Interviewer: A tryptophan sits in one strand of this binding site, the bulkiest residue in a patch that mixes hydrophobic and acidic side chains. It belongs to our target, a BrnT family toxin from an unclassified Massilia, or possibly one domain of it.

The target sequence is: MLLWDENKRRQNLLSHGVDFALLEQSFGLPMQTEEDKTYAYGEQRLRSICWYYDRAVVVVWTPAGDDARIISSWKANHCETRKYLEEFSFPRSG

The starting nanobody is: QVQLVESGGGLVQPGRSLRLSCAASGYSIRGYNAAWYRQAPGKQRELVASIIGNVFTKYADSVKGRFTISRDNGKNTVYLQMNSLKPEDTAVYYCNVGNTRYWGQGTQVTVSS

Structure prediction before any mutation:
């Protein structure tokens, strides 16, 4: 289950064109994930490259019990997108 | 379709170990998030362990240090090594892949004297 701050969701949608409410499907597809170890956060944060409709996006999030709390998300750059597509195969429809 | 089949459950004495397996068929689960959940009678299903990619694992406090989640992408399989089992670990254990996308039917683990 995804959690987020509603004000941040609106700001992220306006600023980056990615709606946190639509990221649930992305978490059900392959992800490239690394730990964001910057000490400025004061909590563990994860940075994932995910598939969002027709493109790759970056998602910054933190585990919250059984849930994922979304912090920010934006379009992946060309290099990140290519690396994602080179690593993963998606299930083909029928 | 992706299908998940759990195995490795059973009846064991306290202090013993079990290794649960979750074999996926249909498609590769490489890169998918995977998890083990459990549900005891009359209780809500709870997260036991999760693995994100091959790099980040998380455990319920009640199983930390005793259980280890892992995966073998070559066998398209997710594992739960359960050591030092206690009666309170008794539950049906479910494999989950792709956050909430794919679930197994469950395997019973019973820890009793």
């Amino acid at each position: 289950m995804l959690l987020w701050d509603e004000n941040k969701r609106r700001q992220n949608l306006l600023s980056h064109g990615v709606d946190f409410a639509l990221l649930e499907q992305s978490f059900g597809l392959p992800m490239q994930t690394e730990e964001d170890k910057t000490y400025a956060y004061g909590e563990q944060r994860l940075r994932s490259i995910c598939w969002y409709y027709d493109r790759a996006v970056v998602v910054v999030w933190t585990p919250a019990g059984d849930d994922a709390r979304i912090i920010s998300s934006w379009k992946a750059n060309h290099c990140e997108t290519r690396k994602y597509l080179e690593e993963f195969s998606f299930p083909r429809s029928g | 379709q992706v299908q998940l089949v759990e195995s490795g459950g059973g009846l064991v004495q306290p202090g013993r170990s079990l290794r649960l397996s979750c074999a996926a068929s249909g498609y590769s689960i490489r890169g998918y998030n995977a998890a083990w959940y459990r549900q005891a009678p009359g209780k809500q299903r709870e997260l036991v362990a999760s693995i994100i990619g091959n790099v980040f694992t998380k455990y319920a406090d009640s199983v930390k240090g005793r259980f280890t989640i892992s995966r073998d992408n070559g066998k398209n399989t997710v594992y739960l090594q359960m050591n030092s089992l206690k009666p309170e670990d008794t539950a049906v254990y479910y494999c989950n892949v792709g956050n909430t996308r794919y679930w197994g039917q469950g395997t019973q683990v019973t820890v009793s004297s």

How do they meet?

Designer: All structures and outcomes here are model predictions, and none has been tested at the bench. Numbering runs sequentially along each chain, with no antibody scheme. The nanobody's CDR1 lies along target residues Phe27 to Met31 and reaches Glu87 and Pro91. CDR2 covers the strands, with Ile52 against target Thr33 and that tryptophan, Trp61. CDR3 meets target Phe27 and Gly28. This design is our baseline until another beats it.

Interviewer: What do Thr100Arg and Arg101Leu do in the nanobody's CDR3?

Designer: The modelled interface is about unchanged, so the baseline stays. Thr100 has no lasting contact, and arginine there only grazes target Met1, Asp66 and Asp67, forming no salt bridge. Leu101 rests against target Gly28 but cannot make Arg101's hydrogen bond to that backbone. Small gains and losses may cancel.

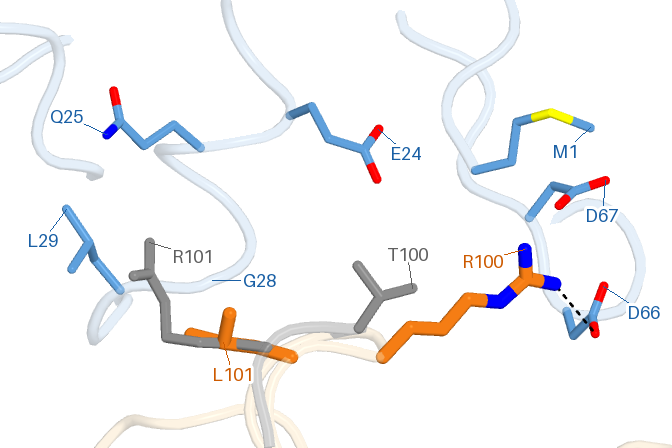
Thr100Arg and Arg101Leu near target Gly28, Asp66 and Asp67, with old side chains gray, new ones orange and target residues blue. Throughout, dashed lines are the polar contacts of just the one model drawn; the discussion ignores those that don't recur across predictions.

Interviewer: And Tyr32Phe with Asn33Tyr, in CDR1?

Designer: That design is far less likely to bind, by the model, and has no reliable placement on the target. In the baseline, Tyr32 lies over target Gly28, Leu29 and Pro30, while Asn33 hydrogen-bonds to the backbone of target Phe27. One mutation removes a hydroxyl and the other replaces a small amide with a large ring. Crowding is plausible, but either could be responsible.

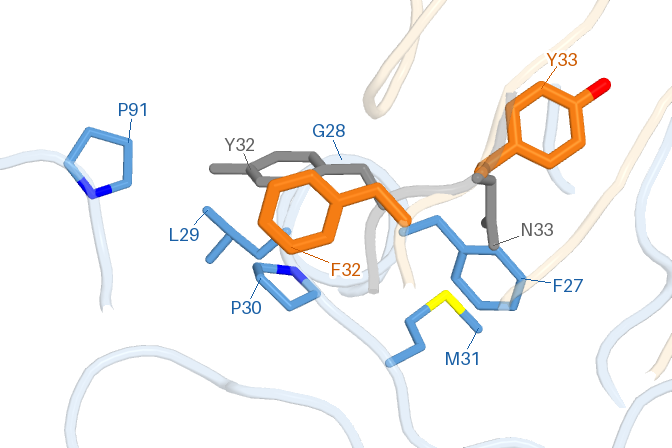
Tyr32Phe and Asn33Tyr, laid onto the baseline pose, beside target Phe27 to Met31.

Interviewer: What about Phe56Val alone, in CDR2?

Designer: The modelled interface deteriorates sharply, and the nanobody's position becomes uncertain. Phe56 spans target Gln44, Leu46 and Pro63. Valine is also hydrophobic but much shorter, so I infer that this baseline depends on the ring's coverage of that patch.

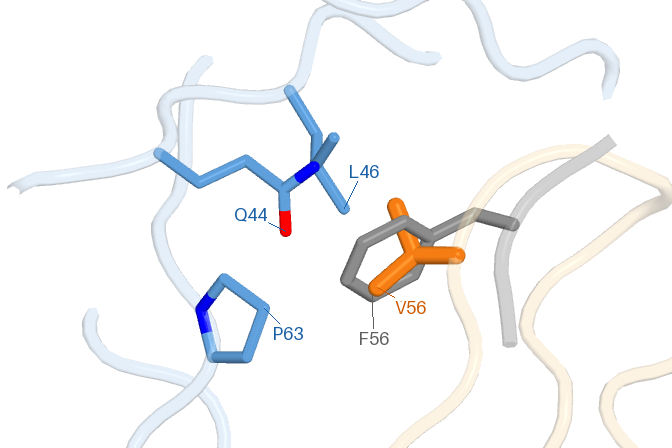
Phe56Val with target Gln44, Leu46 and Pro63.

Interviewer: How does Tyr27Gly in CDR1 fare with Gly98Pro in CDR3?

Designer: Predicted binding becomes much less likely, with no dependable pose. The nanobody's Tyr27 rests on target Pro91, a contact glycine cannot make. Gly98 only brushes target Phe27 and Gly28, but proline restricts the backbone and removes its amide hydrogen. Either mutation might reshape its loop.

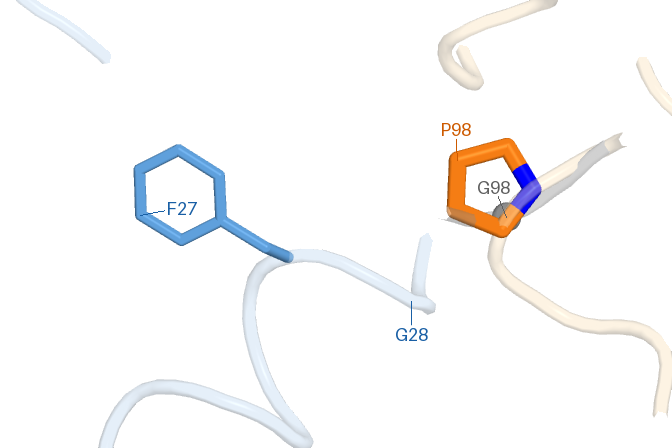
Gly98Pro, laid onto the baseline pose, near target Phe27 and Gly28.

Interviewer: And Gly98Arg with Asn99Gly?

Designer: The modelled interface is much worse, and no convincing arrangement emerges. Glycine removes the side chain that Asn99 sets against target Phe27, while arginine adds bulk and charge where Gly98 skims that same residue. Lost packing and crowding are both candidates.

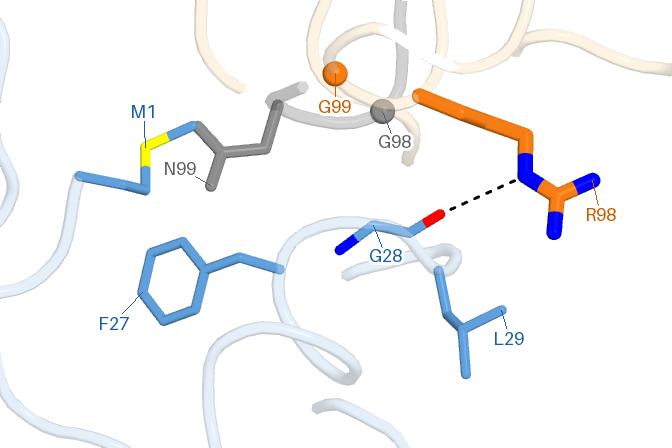
Gly98Arg and Asn99Gly near target Phe27, Gly28 and Leu29.

Interviewer: What happens with Gly31Lys and Tyr32Asn in CDR1?

Designer: By the model, the design is far less likely to bind, and it cannot be placed with confidence. Gly31 makes a backbone-to-backbone hydrogen bond with target Met31. Lysine could make that bond in principle, but allows fewer backbone shapes. Asparagine, meanwhile, offers much less surface than Tyr32 to the target's Gly28 to Pro30 stretch.

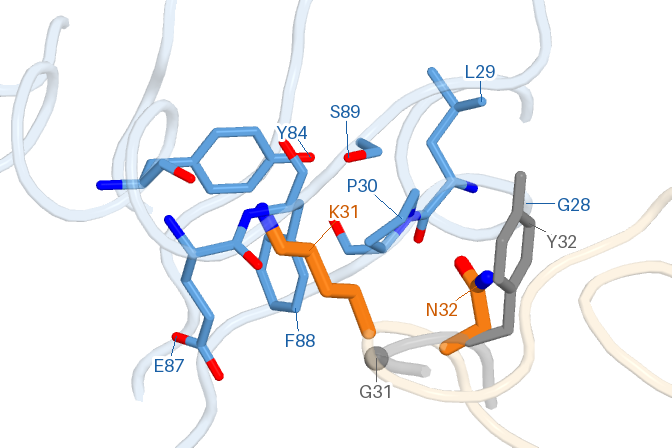
Gly31Lys and Tyr32Asn, laid onto the baseline pose, near target Gly28, Leu29, Pro30 and Glu87.

Interviewer: What about Arg30Lys in CDR1 with Gly98Ala?

Designer: The modelled interface deteriorates greatly, leaving the pose in doubt. Arg30 forms a salt bridge with Glu87 on a target helix. Lysine keeps the charge but has less reach, and alanine adds only a methyl near target Phe27 and Gly28. The contacts don't explain so large a drop, though every replacement of Gly98 so far accompanies one.

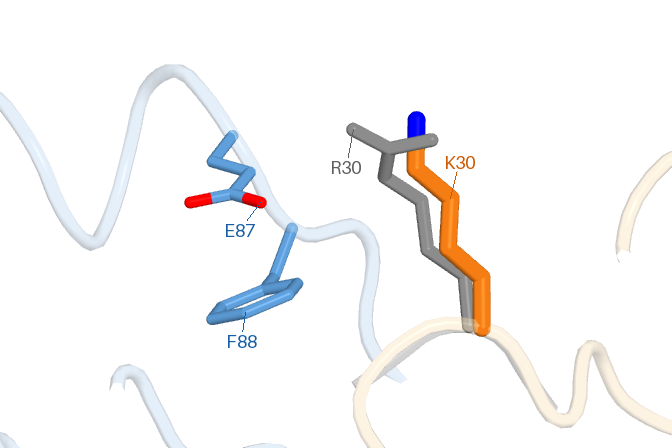
Arg30Lys, laid onto the baseline pose, with target Glu87 and Phe88.

Interviewer: And Gly31Ser with Phe56Tyr?

Designer: Binding is again far less likely in the prediction, with no settled pose. Serine might disturb the backbone that pairs with target Met31. Tyrosine keeps the ring used against target Gln44, Leu46 and Pro63, but adds a hydroxyl that needs room and a polar partner. I can't separate the effects.

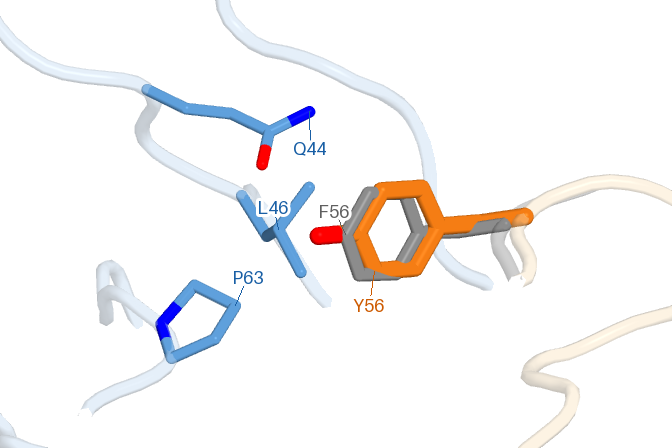
Phe56Tyr, laid onto the baseline pose, with target Gln44, Leu46 and Pro63.

Interviewer: How about Tyr32Ser with Val55Thr, in CDR2?

Designer: The modelled interface suffers badly, and the placement is unreliable. Val55 makes only glancing contact with target Thr33, and threonine has a similar shape. Serine gives up the whole ring covering target Gly28 to Pro30, which makes it the likelier cause, though it isn't isolated.

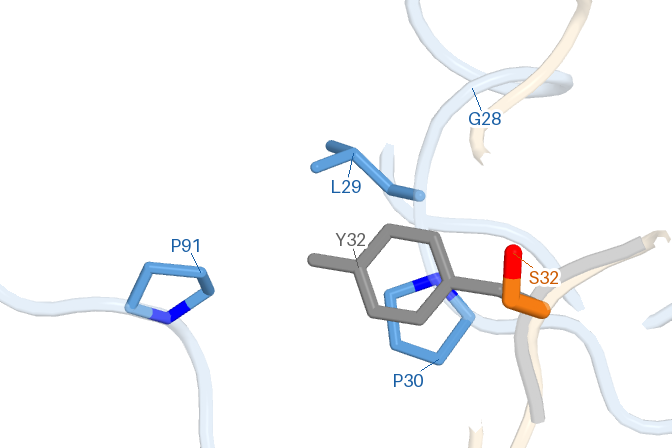
Tyr32Ser, laid onto the baseline pose, near target Gly28, Leu29, Pro30 and Pro91.

Interviewer: What if Asn33Tyr comes with Ile52Leu?

Designer: The model makes that design much less likely to bind and finds no trustworthy pose. Tyrosine again replaces the small amide that bonds to target Phe27. Leucine branches differently from isoleucine and may fit target Thr33 and Trp61 less well. The recurrence casts suspicion on Tyr33 without clearing Leu52. The starting design is still the baseline.

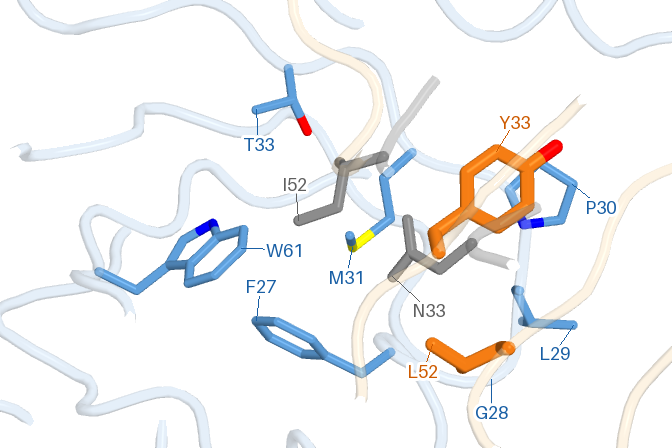
Asn33Tyr and Ile52Leu with target Phe27, Thr33 and Trp61.

Interviewer: What do Thr100Lys and Arg101Lys do?

Designer: The modelled interface improves greatly, and this becomes the baseline. Where Thr100 has no regular partner, Lys100 forms a salt bridge with Asp66 in an acidic target loop. Lys101 only skims target Gly28 and Leu29, losing arginine's hydrogen bond. The nanobody also gives up Asn33's bond to target Phe27 and Lys58's contact with target Gly65. The salt bridge probably outweighs these losses, although the mutations come together. Charge alone seems insufficient, since arginine at 100, paired with Leu101, makes no such bridge.

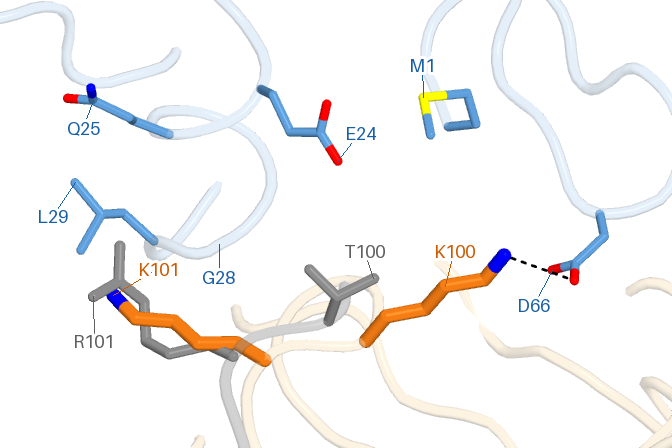
Thr100Lys and Arg101Lys near target Gly28, Leu29 and Asp66.

Interviewer: And Asn99Phe on that baseline?

Designer: It is more likely to bind, by the model, and is carried forward. Asn99 reaches only target Phe27, whereas the ring also nestles against target Met1, Leu2, Asp67 and Ala68. That largely hydrophobic cluster seems to suit an aromatic group better than a small amide. Neighbouring Lys100 also packs against target Asp66 and gains a salt bridge to Asp67. As the only mutation, Asn99Phe earns the credit.

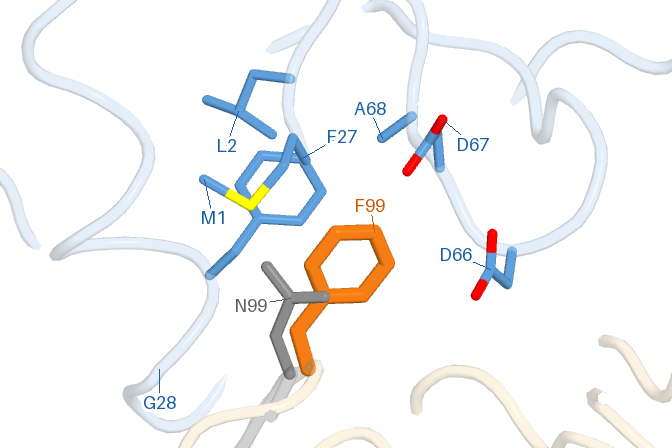
Asn99Phe among target Met1, Leu2, Phe27, Asp67 and Ala68.

Interviewer: What about Arg30His with Phe56Gln?

Designer: The design is about as likely to bind, by the model, so the baseline holds. His30 trades the salt bridge to target Glu87 for a hydrogen bond and still lies against Glu87 and Phe88. Gln56 hydrogen-bonds to target Gln44 in place of the ring's packing on Gln44 and Leu46, and the nanobody's Lys58 settles against target Pro63. The new contacts apparently compensate.

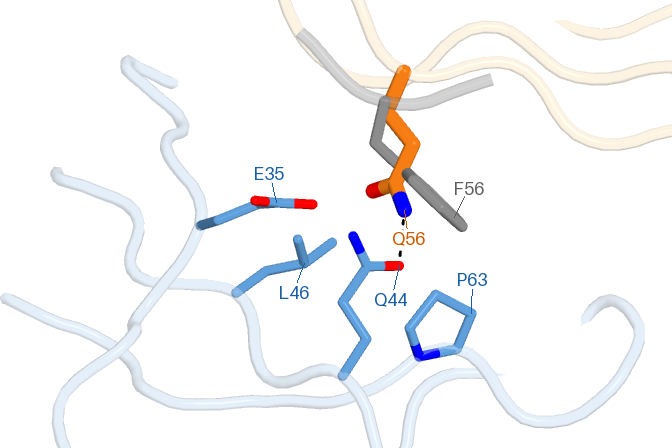
Phe56Gln with target Gln44, Leu46 and Pro63.

Interviewer: And Gly31Gln with Tyr32Leu?

Designer: The modelled interface deteriorates markedly. Gln31 keeps the backbone bond to target Met31, touches Pro30 and hydrogen-bonds to Glu87, while the nanobody's Arg30 gains a bond to Glu87's backbone. Leu32 retains target Leu29 and Pro30 but loses Gly28 and Pro91, which tyrosine reaches in this baseline. The extra hydrogen bonds may not repay the lost ring, or replacing glycine may strain the loop.

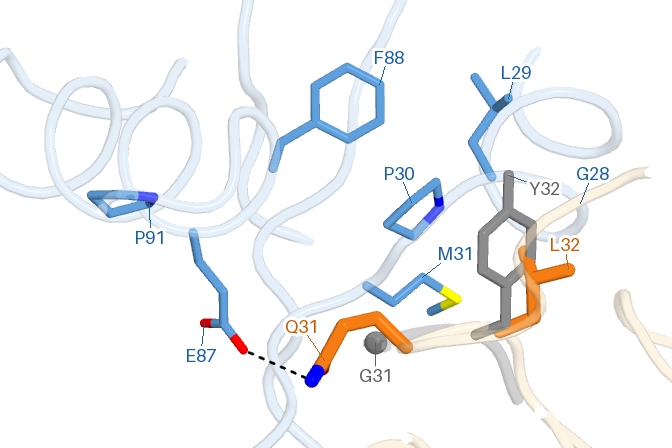
Gly31Gln and Tyr32Leu with target Gly28 to Met31, Glu87 and Pro91.

Interviewer: How do Phe56Met and Lys100Ser compare?

Designer: Predicted binding is far less likely. Met56 preserves the packing on target Gln44 and Leu46 and adds Pro63. Ser100, short and uncharged, loses the salt bridges to target Asp66 and Asp67, and the nanobody's framework Tyr37 loses a hydrogen bond to Asp66. Lys101 gains a bond to the backbone of target Gly28, but the release of the acidic loop probably dominates.

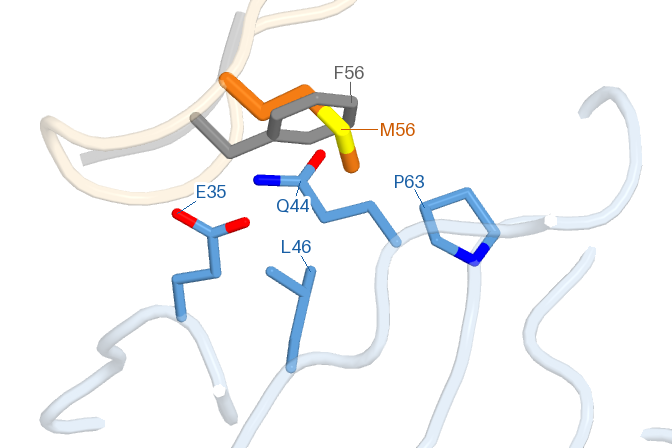
Phe56Met with target Gln44, Leu46 and Pro63.

Interviewer: What about Val55Phe with Phe56Val?

Designer: The modelled interface holds roughly level, and the baseline is kept. Neither residue at 55 makes a lasting contact here. Val56 keeps target Leu46 and loses Gln44. The same Phe56Val is very costly in the starting design, so the remodelled CDR3 may now make that ring dispensable, although an indirect effect of Phe55 is possible.

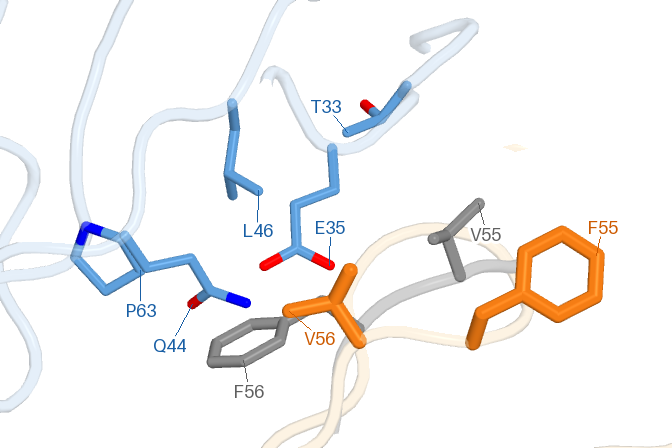
Val55Phe and Phe56Val near target Thr33, Gln44, Leu46 and Pro63.

Interviewer: And Tyr27Val with Lys58Ser?

Designer: The modelled interface improves, giving a new baseline. The nanobody's Tyr27 only grazes target Pro91 by now, and Lys58 brushes target Pro63 to Gly65. Neither replacement makes a steady contact. Elsewhere, Val55 gains packing on target Thr33 and Glu34 and Lys101 bonds to the backbone of target Gly28, while Tyr37 loses its bond to target Asp66. Trimming the edges may let the nanobody settle better, but the explanation is indirect and neither mutation is isolated.

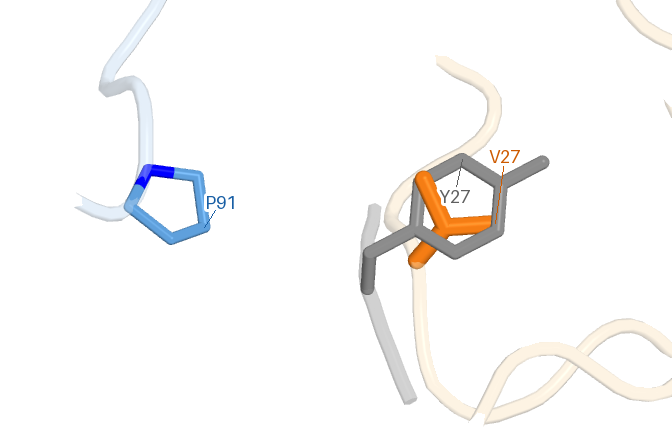
Tyr27Val near target Pro91.

Interviewer: Which design is best overall?

Designer: That last one, which carries Tyr27Val, Lys58Ser, Asn99Phe, Thr100Lys and Arg101Lys. Its modelled interface is confident and far better than the starting one.

Its sequence is: QVQLVESGGGLVQPGRSLRLSCAASGVSIRGYNAAWYRQAPGKQRELVASIIGNVFTSYADSVKGRFTISRDNGKNTVYLQMNSLKPEDTAVYYCNVGFKKYWGQGTQVTVSS

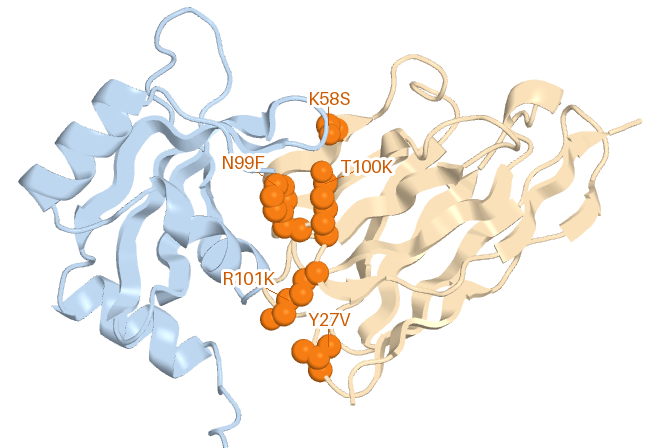
The final complex, with the target pale blue, the nanobody pale orange and side chains that differ from the start as orange spheres.

Interviewer: So what does this target want from a binder?

Designer: The predictions favor an aromatic ring at nanobody position 99, against target Met1, Leu2, Phe27 and Ala68, and lysine at 100 to pair with target Asp66 and Asp67. Framework Tyr37 and Leu47 also lean on Asp66, and Lys101 holds the backbone of target Gly28. In CDR1, they favor keeping Gly31 against target Met31, Tyr32 across Gly28 to Pro30, and a polar partner for Glu87 at position 30. In CDR2, hydrophobic Ile52, Val55 and Phe56 cover the strands around target Trp61, with 56 more tolerant in designs carrying the new CDR3. Smaller side chains suit nanobody positions 27 and 58, at least as valine and serine together. The predictions argue against replacing Gly31, Tyr32 or Gly98, putting tyrosine at 33, or shortening Lys100 to serine, though each of those warnings comes from paired mutations.